# Reshaping a nanobody against a NUDIX protein

A tryptophan in a loop near the start of the target chain marks this site, which also takes in several strands and helices. The target is a NUDIX domain-containing protein from Bacteroidales, possibly one domain of it.

Target: MEPLVVKICEGWLQSGEHRLVAIMARYRGGWIWVMNRNRSTWELPGGHIETGEEPDETASRELFEETGALDFSMVPLFDYTIQQGSARSDCRMFYAAVTKLGALPQSEIQKIGMFDSPPDELTYEGVQLQLFEAALGYVSES

Starting nanobody: QVQLVESGGGLVQAGGSLRLSCAASGSITSDDAMGWYRQAPGKQRELVAAIGVEVRPNYADSVKGRFTLSRDNAKNTVYLQMNSLKPEDTAVYYCNVLTKNPYWGQGTQVTVSS

Predicted starting complex, target first:
């Protein structure tokens, strides 16, 4: 398998080309991570942009669907690319401040977890850590 | 329901300044993140600037150093100070709030003549 390579972009990528979103979500001082039903590893909430969606709409939808977040506000942080062999995806990272968390909806997610720092078993560890560290650079110290 | 009202657009010569306002009303809290987008004729809408409570303001590269976001939480309003305007900044400017149900304003026209 060819490795996943992530590159954090200095500017915004061209509108209309984004395929994926990812969300660094804060709830009660901790970070929300999700575990896919088919995996035993943690990843950031996120997913594919559906036909007719802007990245903002996708991020709001995916956060609710994957975590059960009911009240939150979001802001885009940066764009990044993921490359694996010849395949490339343009992506947008969001920060979310979650104030109300409901029941986990039925989805591809078996459970969520709250962590002060990234958990040990990460899906595509190098990619997830790089994204998380870059996103932290945008968040003010409390 | 939340309403977003943009104001402050207009016609200005290159090199000039404008200040856009986005006033929110309804059940929006002072902690909500707010963003500015713009759409020029024949172009797709692009992100200009965004601000969150815990996130320092960020900007598109094309406007860094010229545009400044600020927030007045007492008035539930976000401002976009636009300095050193260029003809390329001509667009309809929209503000939004990204919550579970995203909200958009109606837009305000900014026209920069050479």

All structures and effects on binding here come from computation, not experiment. Numbering runs sequentially along each chain, without an antibody scheme. Each step makes replacements in the parent, the best binder so far, and is compared with it.

## Step 1: arginine 56 to glycine, asparagine 96 to aspartate

What follows from these replacements in CDR2 and CDR3?

Result: The variant scores far below the parent and is dropped. It cannot be placed reliably on the target. The parent's Arg56 lies against target Tyr138 and hydrogen-bonds to the backbone of Gly137, while its Asn96 grazes target Asp56. Either the lost side chain or the added negative charge could be responsible.

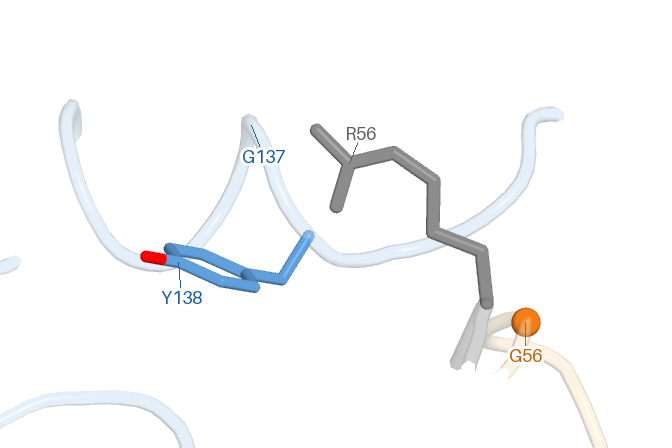
Arginine 56 to glycine, overlaid on the parent's pose near target Gly137 and Tyr138, with the old side chain gray, the new orange and the target blue. In every panel, a dashed line is a polar contact in that particular model; only those that persist from model to model count as bonds in the text.

## Step 2: asparagine 58 to arginine, lysine 100 to arginine

How does an arginine in each of CDR2 and CDR3 fare?

Result: The pair is predicted to strengthen binding and becomes the parent. Arg58 keeps asparagine's contact with target Tyr138 and adds a hydrogen bond to the Leu77 backbone. Arg100 rests on target Phe64 and Phe72, as lysine did, and also reaches Leu70. Greater reach may help at either position.

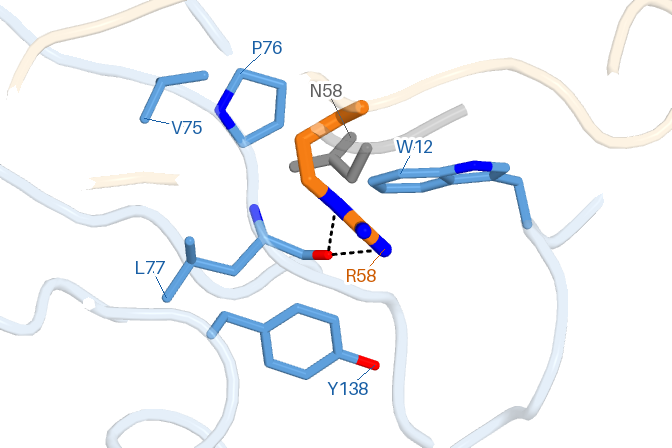
Asparagine 58 to arginine, with target Trp12, Leu77 and Tyr138.

## Step 3: leucine 98 to asparagine

What does a polar side chain do at this CDR3 position?

Result: It ranks better and is carried forward. Leucine lay against target Asp56, Met74 and Phe94. Asparagine gives up Phe94 but hydrogen-bonds to target Asp56, Ser60 and the Met74 backbone. An amide plausibly satisfies polar groups that leucine could only cover.

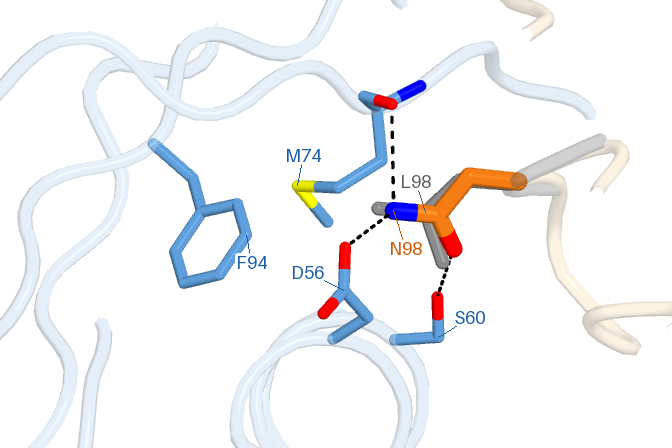
Leucine 98 to asparagine, with target Asp56, Ser60, Met74 and Phe94.

## Step 4: proline 102 to lysine

How does CDR3 respond to another positive charge?

Result: The replacement is predicted to be damaging and is dropped. Lysine forms a salt bridge with target Asp56 but loses proline's contacts with Glu57 and Ser60. The new charge pair may not repay the loss of proline's fit and rigidity.

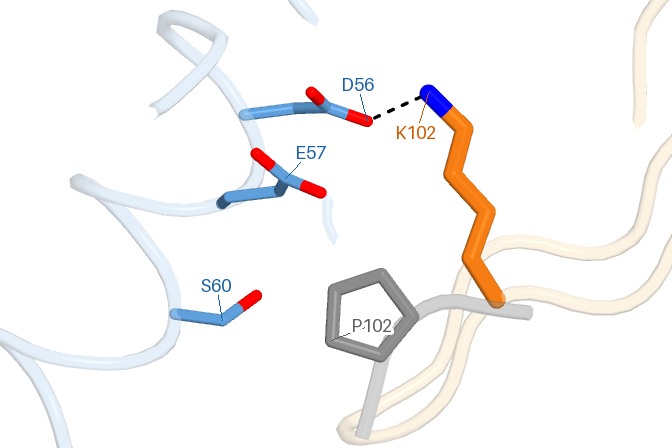
Proline 102 to lysine, with target Asp56, Glu57 and Ser60.

## Step 5: aspartate 31 to glutamate

Does the length of this CDR1 acid matter?

Result: The variant scores about level, and the parent stays. The residue's backbone hydrogen bond to target Ser73 fades to a glancing contact, suggesting that it contributes little.

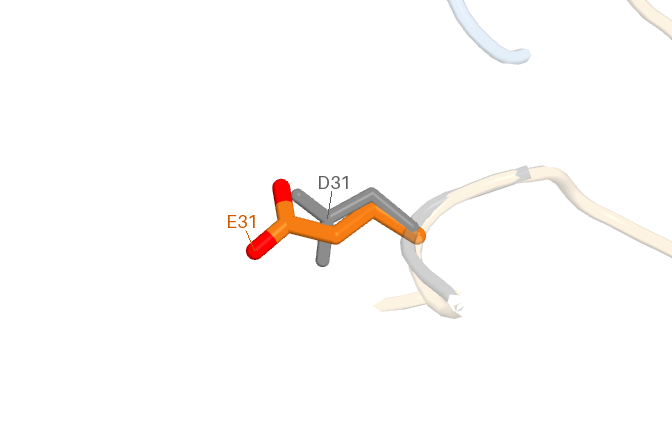
Aspartate 31 to glutamate, with no target residue close enough to draw.

## Step 6: arginine 58 to leucine, tyrosine 59 to arginine

What happens when these CDR2 neighbors change together?

Result: The variant is far less likely to bind, by the model, and is discarded. Arg58 lay against target Trp12 and Tyr138 and bonded to the Leu77 backbone, whereas leucine only brushes Val75 and Tyr138. Position 59 loses its backbone hydrogen bond to target Trp12, and the binder shifts. The blame cannot be divided.

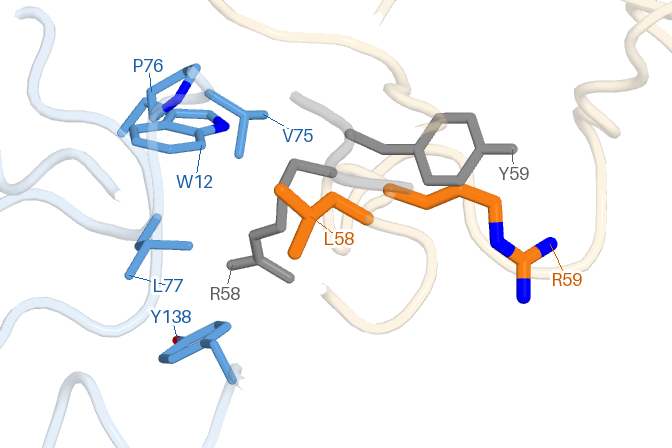
Arginine 58 to leucine and tyrosine 59 to arginine, with target Trp12, Leu77 and Tyr138.

## Step 7: aspartate 32 to lysine

What does reversing a CDR1 charge do?

Result: The reversal is predicted to be tolerated, without displacing the parent. Both side chains only skim target Ser73, and lysine also grazes Asp71. Charge probably matters little at such a loose contact.

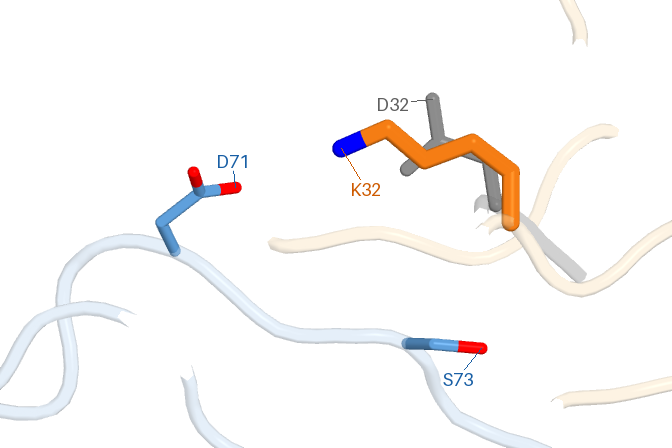
Aspartate 32 to lysine, with target Asp71 and Ser73.

## Step 8: alanine 50 to histidine, glutamate 54 to aspartate

How do a bulkier residue and a shorter acid fare in CDR2?

Result: They rank worse and are dropped. His50 adds target Val75 to alanine's contact with Pro76. Asp54 keeps the bonds to target Tyr95 and Ser140 but loses the salt bridge to Arg26. Elsewhere, hydrogen bonds to target Trp12 and Ser60 disappear. Crowding or shorter reach could explain the decline.

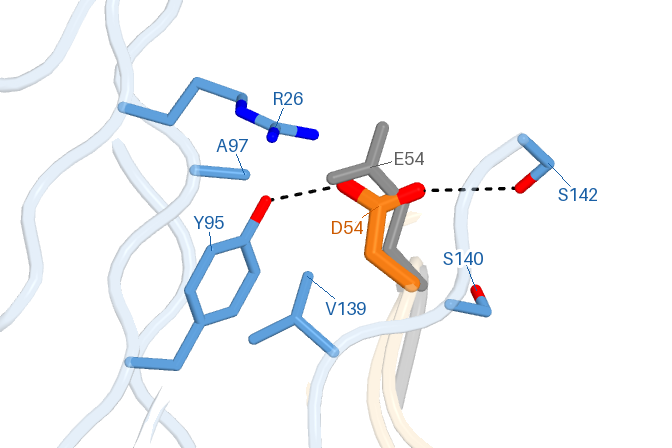
Glutamate 54 to aspartate, with target Arg26, Tyr95 and Ser140.

## Step 9: glycine 52 to methionine, glutamate 54 to asparagine

What comes of adding a side chain to CDR2 while removing a charge?

Result: The combination is predicted to be advantageous and becomes the parent. Glycine hardly met target Val75, whereas methionine spreads over Ser73, Met74, Val75, Tyr95 and Ala97. Asn54 gives up target Arg26 and Tyr95, keeps its backbone bonds to Ser140 and hydrogen-bonds to Ser142. Covering a largely hydrophobic patch is a plausible source of the gain, though neither replacement is isolated.

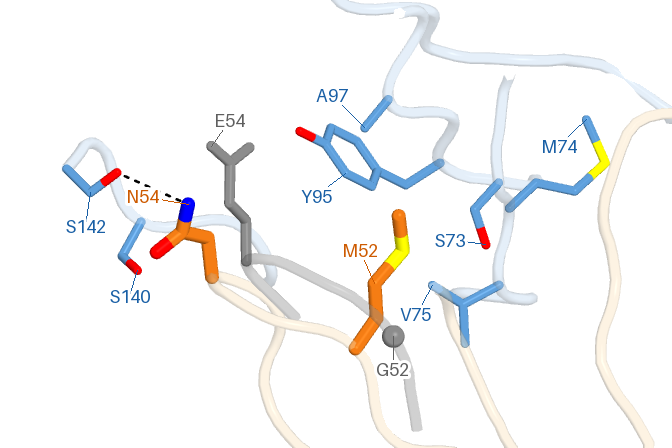
Glycine 52 to methionine and glutamate 54 to asparagine, with target Val75, Tyr95, Ala97, Ser140 and Ser142.

## Step 10: asparagine 54 to aspartate, arginine 58 to glycine

How does CDR2 fare with an added acid and one arginine fewer?

Result: The pair is predicted to weaken binding, so the parent stays. Asp54 loses the bond to target Ser142 and part of the bonding to Ser140. Gly58 abandons target Leu77 and Tyr138 and scarcely reaches Trp12. The missing arginine may be the greater cost, but the effects are mixed together.

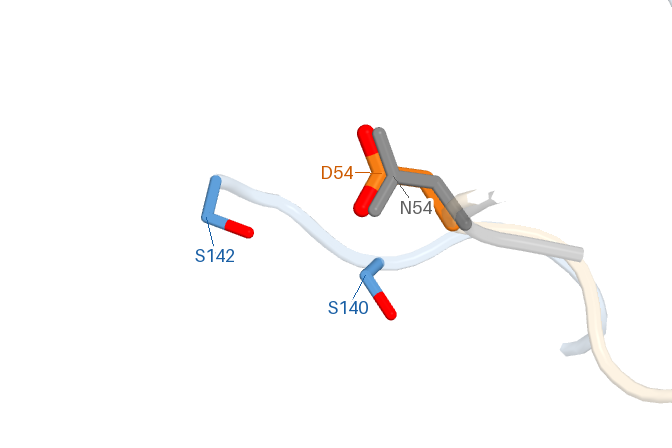
Asparagine 54 to aspartate, with target Ser140 and Ser142.

## Step 11: asparagine 98 to leucine, arginine 100 to lysine

What happens when CDR3 returns to its starting sequence?

Result: It ranks about the same, and the parent is kept. Leu98 trades the hydrogen bond to target Ser60 for contact with Asp56 and Phe94. Lys100 covers target Phe64, Leu70 and Phe72 just as arginine does. Asparagine's advantage in step 3 may therefore depend on the surrounding residues.

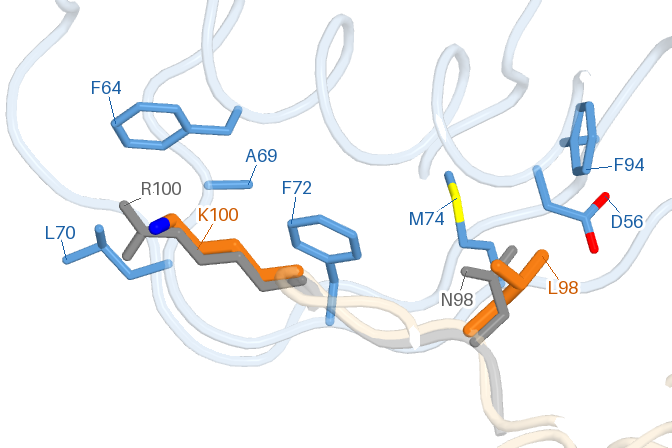
Asparagine 98 to leucine and arginine 100 to lysine, with target Asp56, Phe64, Phe72 and Phe94.

## Step 12: aspartate 32 to glutamate, asparagine 96 to aspartate

What do these acids in CDR1 and CDR3 do?

Result: The variant scores below the parent and is set aside. Glu32 still rests against target Ser73, although binder Ala33 loses its backbone bond there. Asp96 puts a negative charge near target Asp56, which asparagine merely grazed. Repulsion is a likely contributor, consistent with step 1.

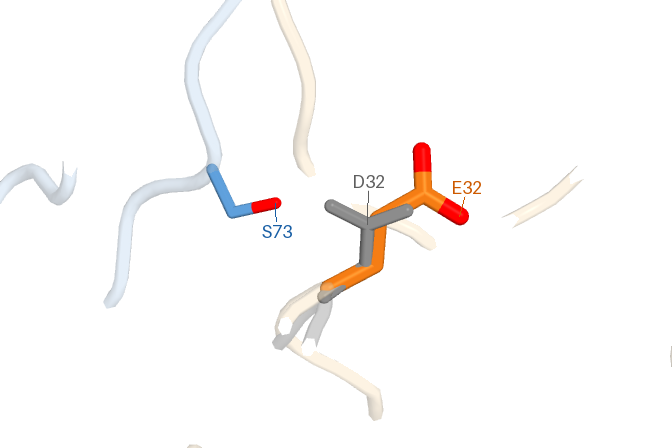
Aspartate 32 to glutamate, with target Ser73.

## Step 13: asparagine 54 to glycine

Does this CDR2 side chain matter?

Result: Its removal is predicted to be tolerated, and the parent stays. The bond to target Ser142 goes, while the backbone bonds to Ser140 persist. This position seems to work mainly through its backbone, which points toward Met52 as the contributor in step 9.

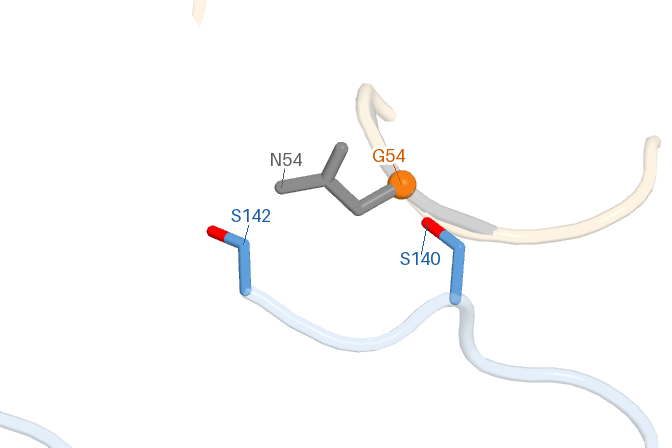
Asparagine 54 to glycine, with target Ser140 and Ser142.

## Step 14: valine 55 to leucine, arginine 100 to serine

What follows from enlarging a CDR2 residue and shortening one in CDR3?

Result: The variant ranks far worse and is dropped. Leu55 keeps target Tyr95 but leaves Val75 for Leu77 and Val139. Ser100 hydrogen-bonds to the target backbone at Leu70 and Phe72 but no longer covers Phe64 or Leu70. Poorer hydrophobic fit at either position could be the cause.

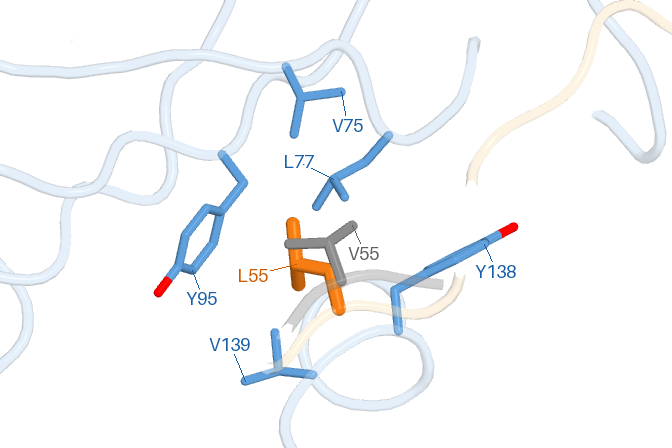
Valine 55 to leucine, with target Val75, Leu77, Tyr95 and Val139.

## Step 15: valine 55 to serine

How does a small polar residue fare at this CDR2 position?

Result: It is predicted to weaken binding greatly and is discarded. No dependable bound arrangement emerges. Valine nestles against target Val75 and Tyr95, and serine probably offers too little nonpolar surface to take its place.

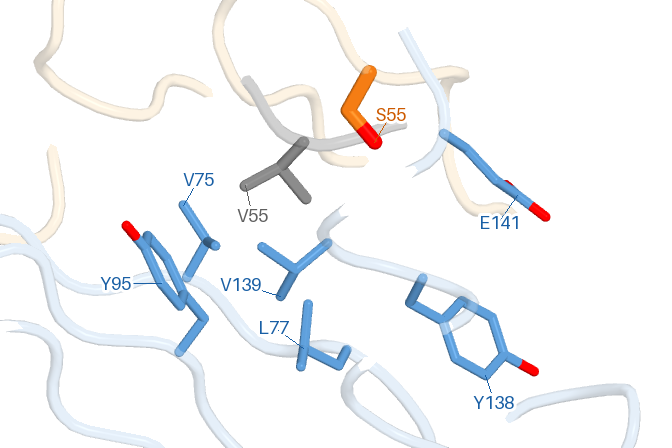
Valine 55 to serine, with target Val75 and Tyr95.

## Step 16: aspartate 32 to lysine, methionine 52 to leucine

What do a CDR1 charge reversal and a branched CDR2 residue do together?

Result: They score about level with the parent, which remains. Lys32 loosens the contact with target Ser73. Leu52 covers less than methionine but keeps target Val75 and Tyr95, suggesting that these form the heart of the patch.

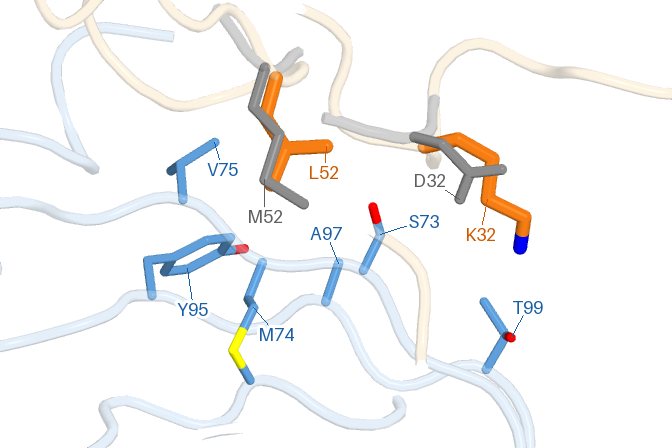
Methionine 52 to leucine and aspartate 32 to lysine, with target Ser73, Val75 and Tyr95.

## Step 17: asparagine 96 to aspartate, asparagine 98 to aspartate

What happens when two CDR3 amides become acids?

Result: The pair is predicted to be severely damaging and is dropped. The model cannot settle on a complex. In the parent, Asn96 lies near target Asp56 and Asn98 bonds to target Ser60, Ser73 and Met74. The new acids would probably repel target Asp56 and each other.

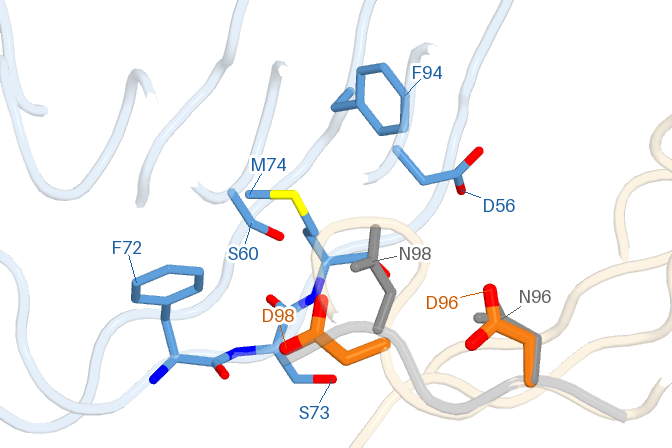
Asparagines 96 and 98 to aspartate, overlaid on the parent's pose near target Asp56, Ser60 and Met74.

## Step 18: arginine 58 to tyrosine, asparagine 96 to arginine

How do an aromatic ring in CDR2 and a positive charge in CDR3 fare?

Result: The variant is less likely to bind, by the model, and the parent stays. Tyr58 touches target Trp12 and Pro76 but loses Leu77 and Tyr138. Arg96 forms a salt bridge with target Asp56, while binder Tyr37 loses its hydrogen bond to that residue. As in step 4, a new salt bridge may not offset the contacts lost.

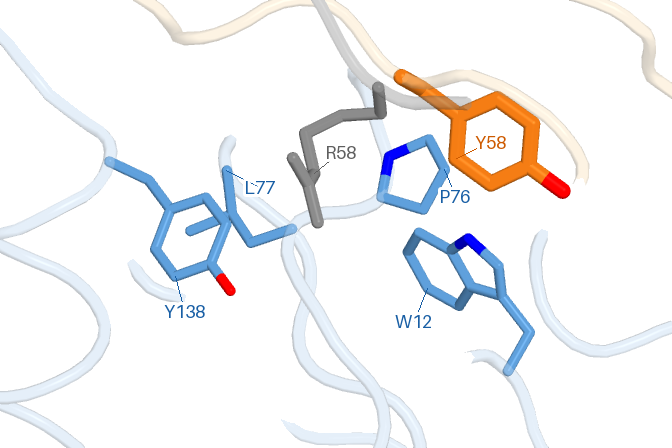
Arginine 58 to tyrosine, with target Trp12, Pro76, Leu77 and Tyr138.

## What this target wants from a binder

The best design comes from step 9 and carries Met52, Asn54, Arg58, Asn98 and Arg100. It ranks far better than the start, and its interface is predicted with confidence.

Final nanobody: QVQLVESGGGLVQAGGSLRLSCAASGSITSDDAMGWYRQAPGKQRELVAAIMVNVRPRYADSVKGRFTLSRDNAKNTVYLQMNSLKPEDTAVYYCNVNTRNPYWGQGTQVTVSS

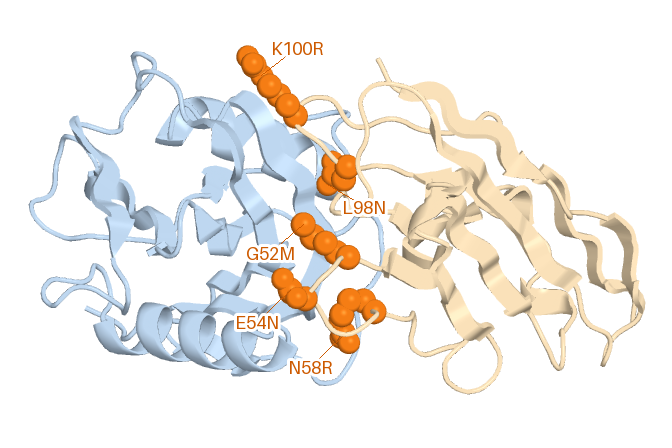
The final complex, with the target pale blue, the binder pale orange and side chains that differ from the start as orange spheres.

The predictions favor hydrophobic cover for target Val75 and Tyr95, from valine at binder position 55 and methionine or leucine at 52. They favor arginine at 58, spanning target Trp12, Leu77 and Tyr138, although it is never changed alone. Binder Arg56, also against Tyr138, is worth keeping on thinner evidence.

In CDR3, they favor arginine or lysine at 100, lying across target Phe64, Leu70 and Phe72, and proline at 102. Position 98 pairs with the backbone of target Met74 and suits asparagine, with leucine tolerated in one combination. Binder positions 31 and 32 appear permissive, and 54 needs no side chain, though both variants with aspartate there rank worse.

The predictions argue against serine at binder position 55, acids at 96 or 98 near target Asp56, and giving up established contacts to gain a salt bridge to that aspartate.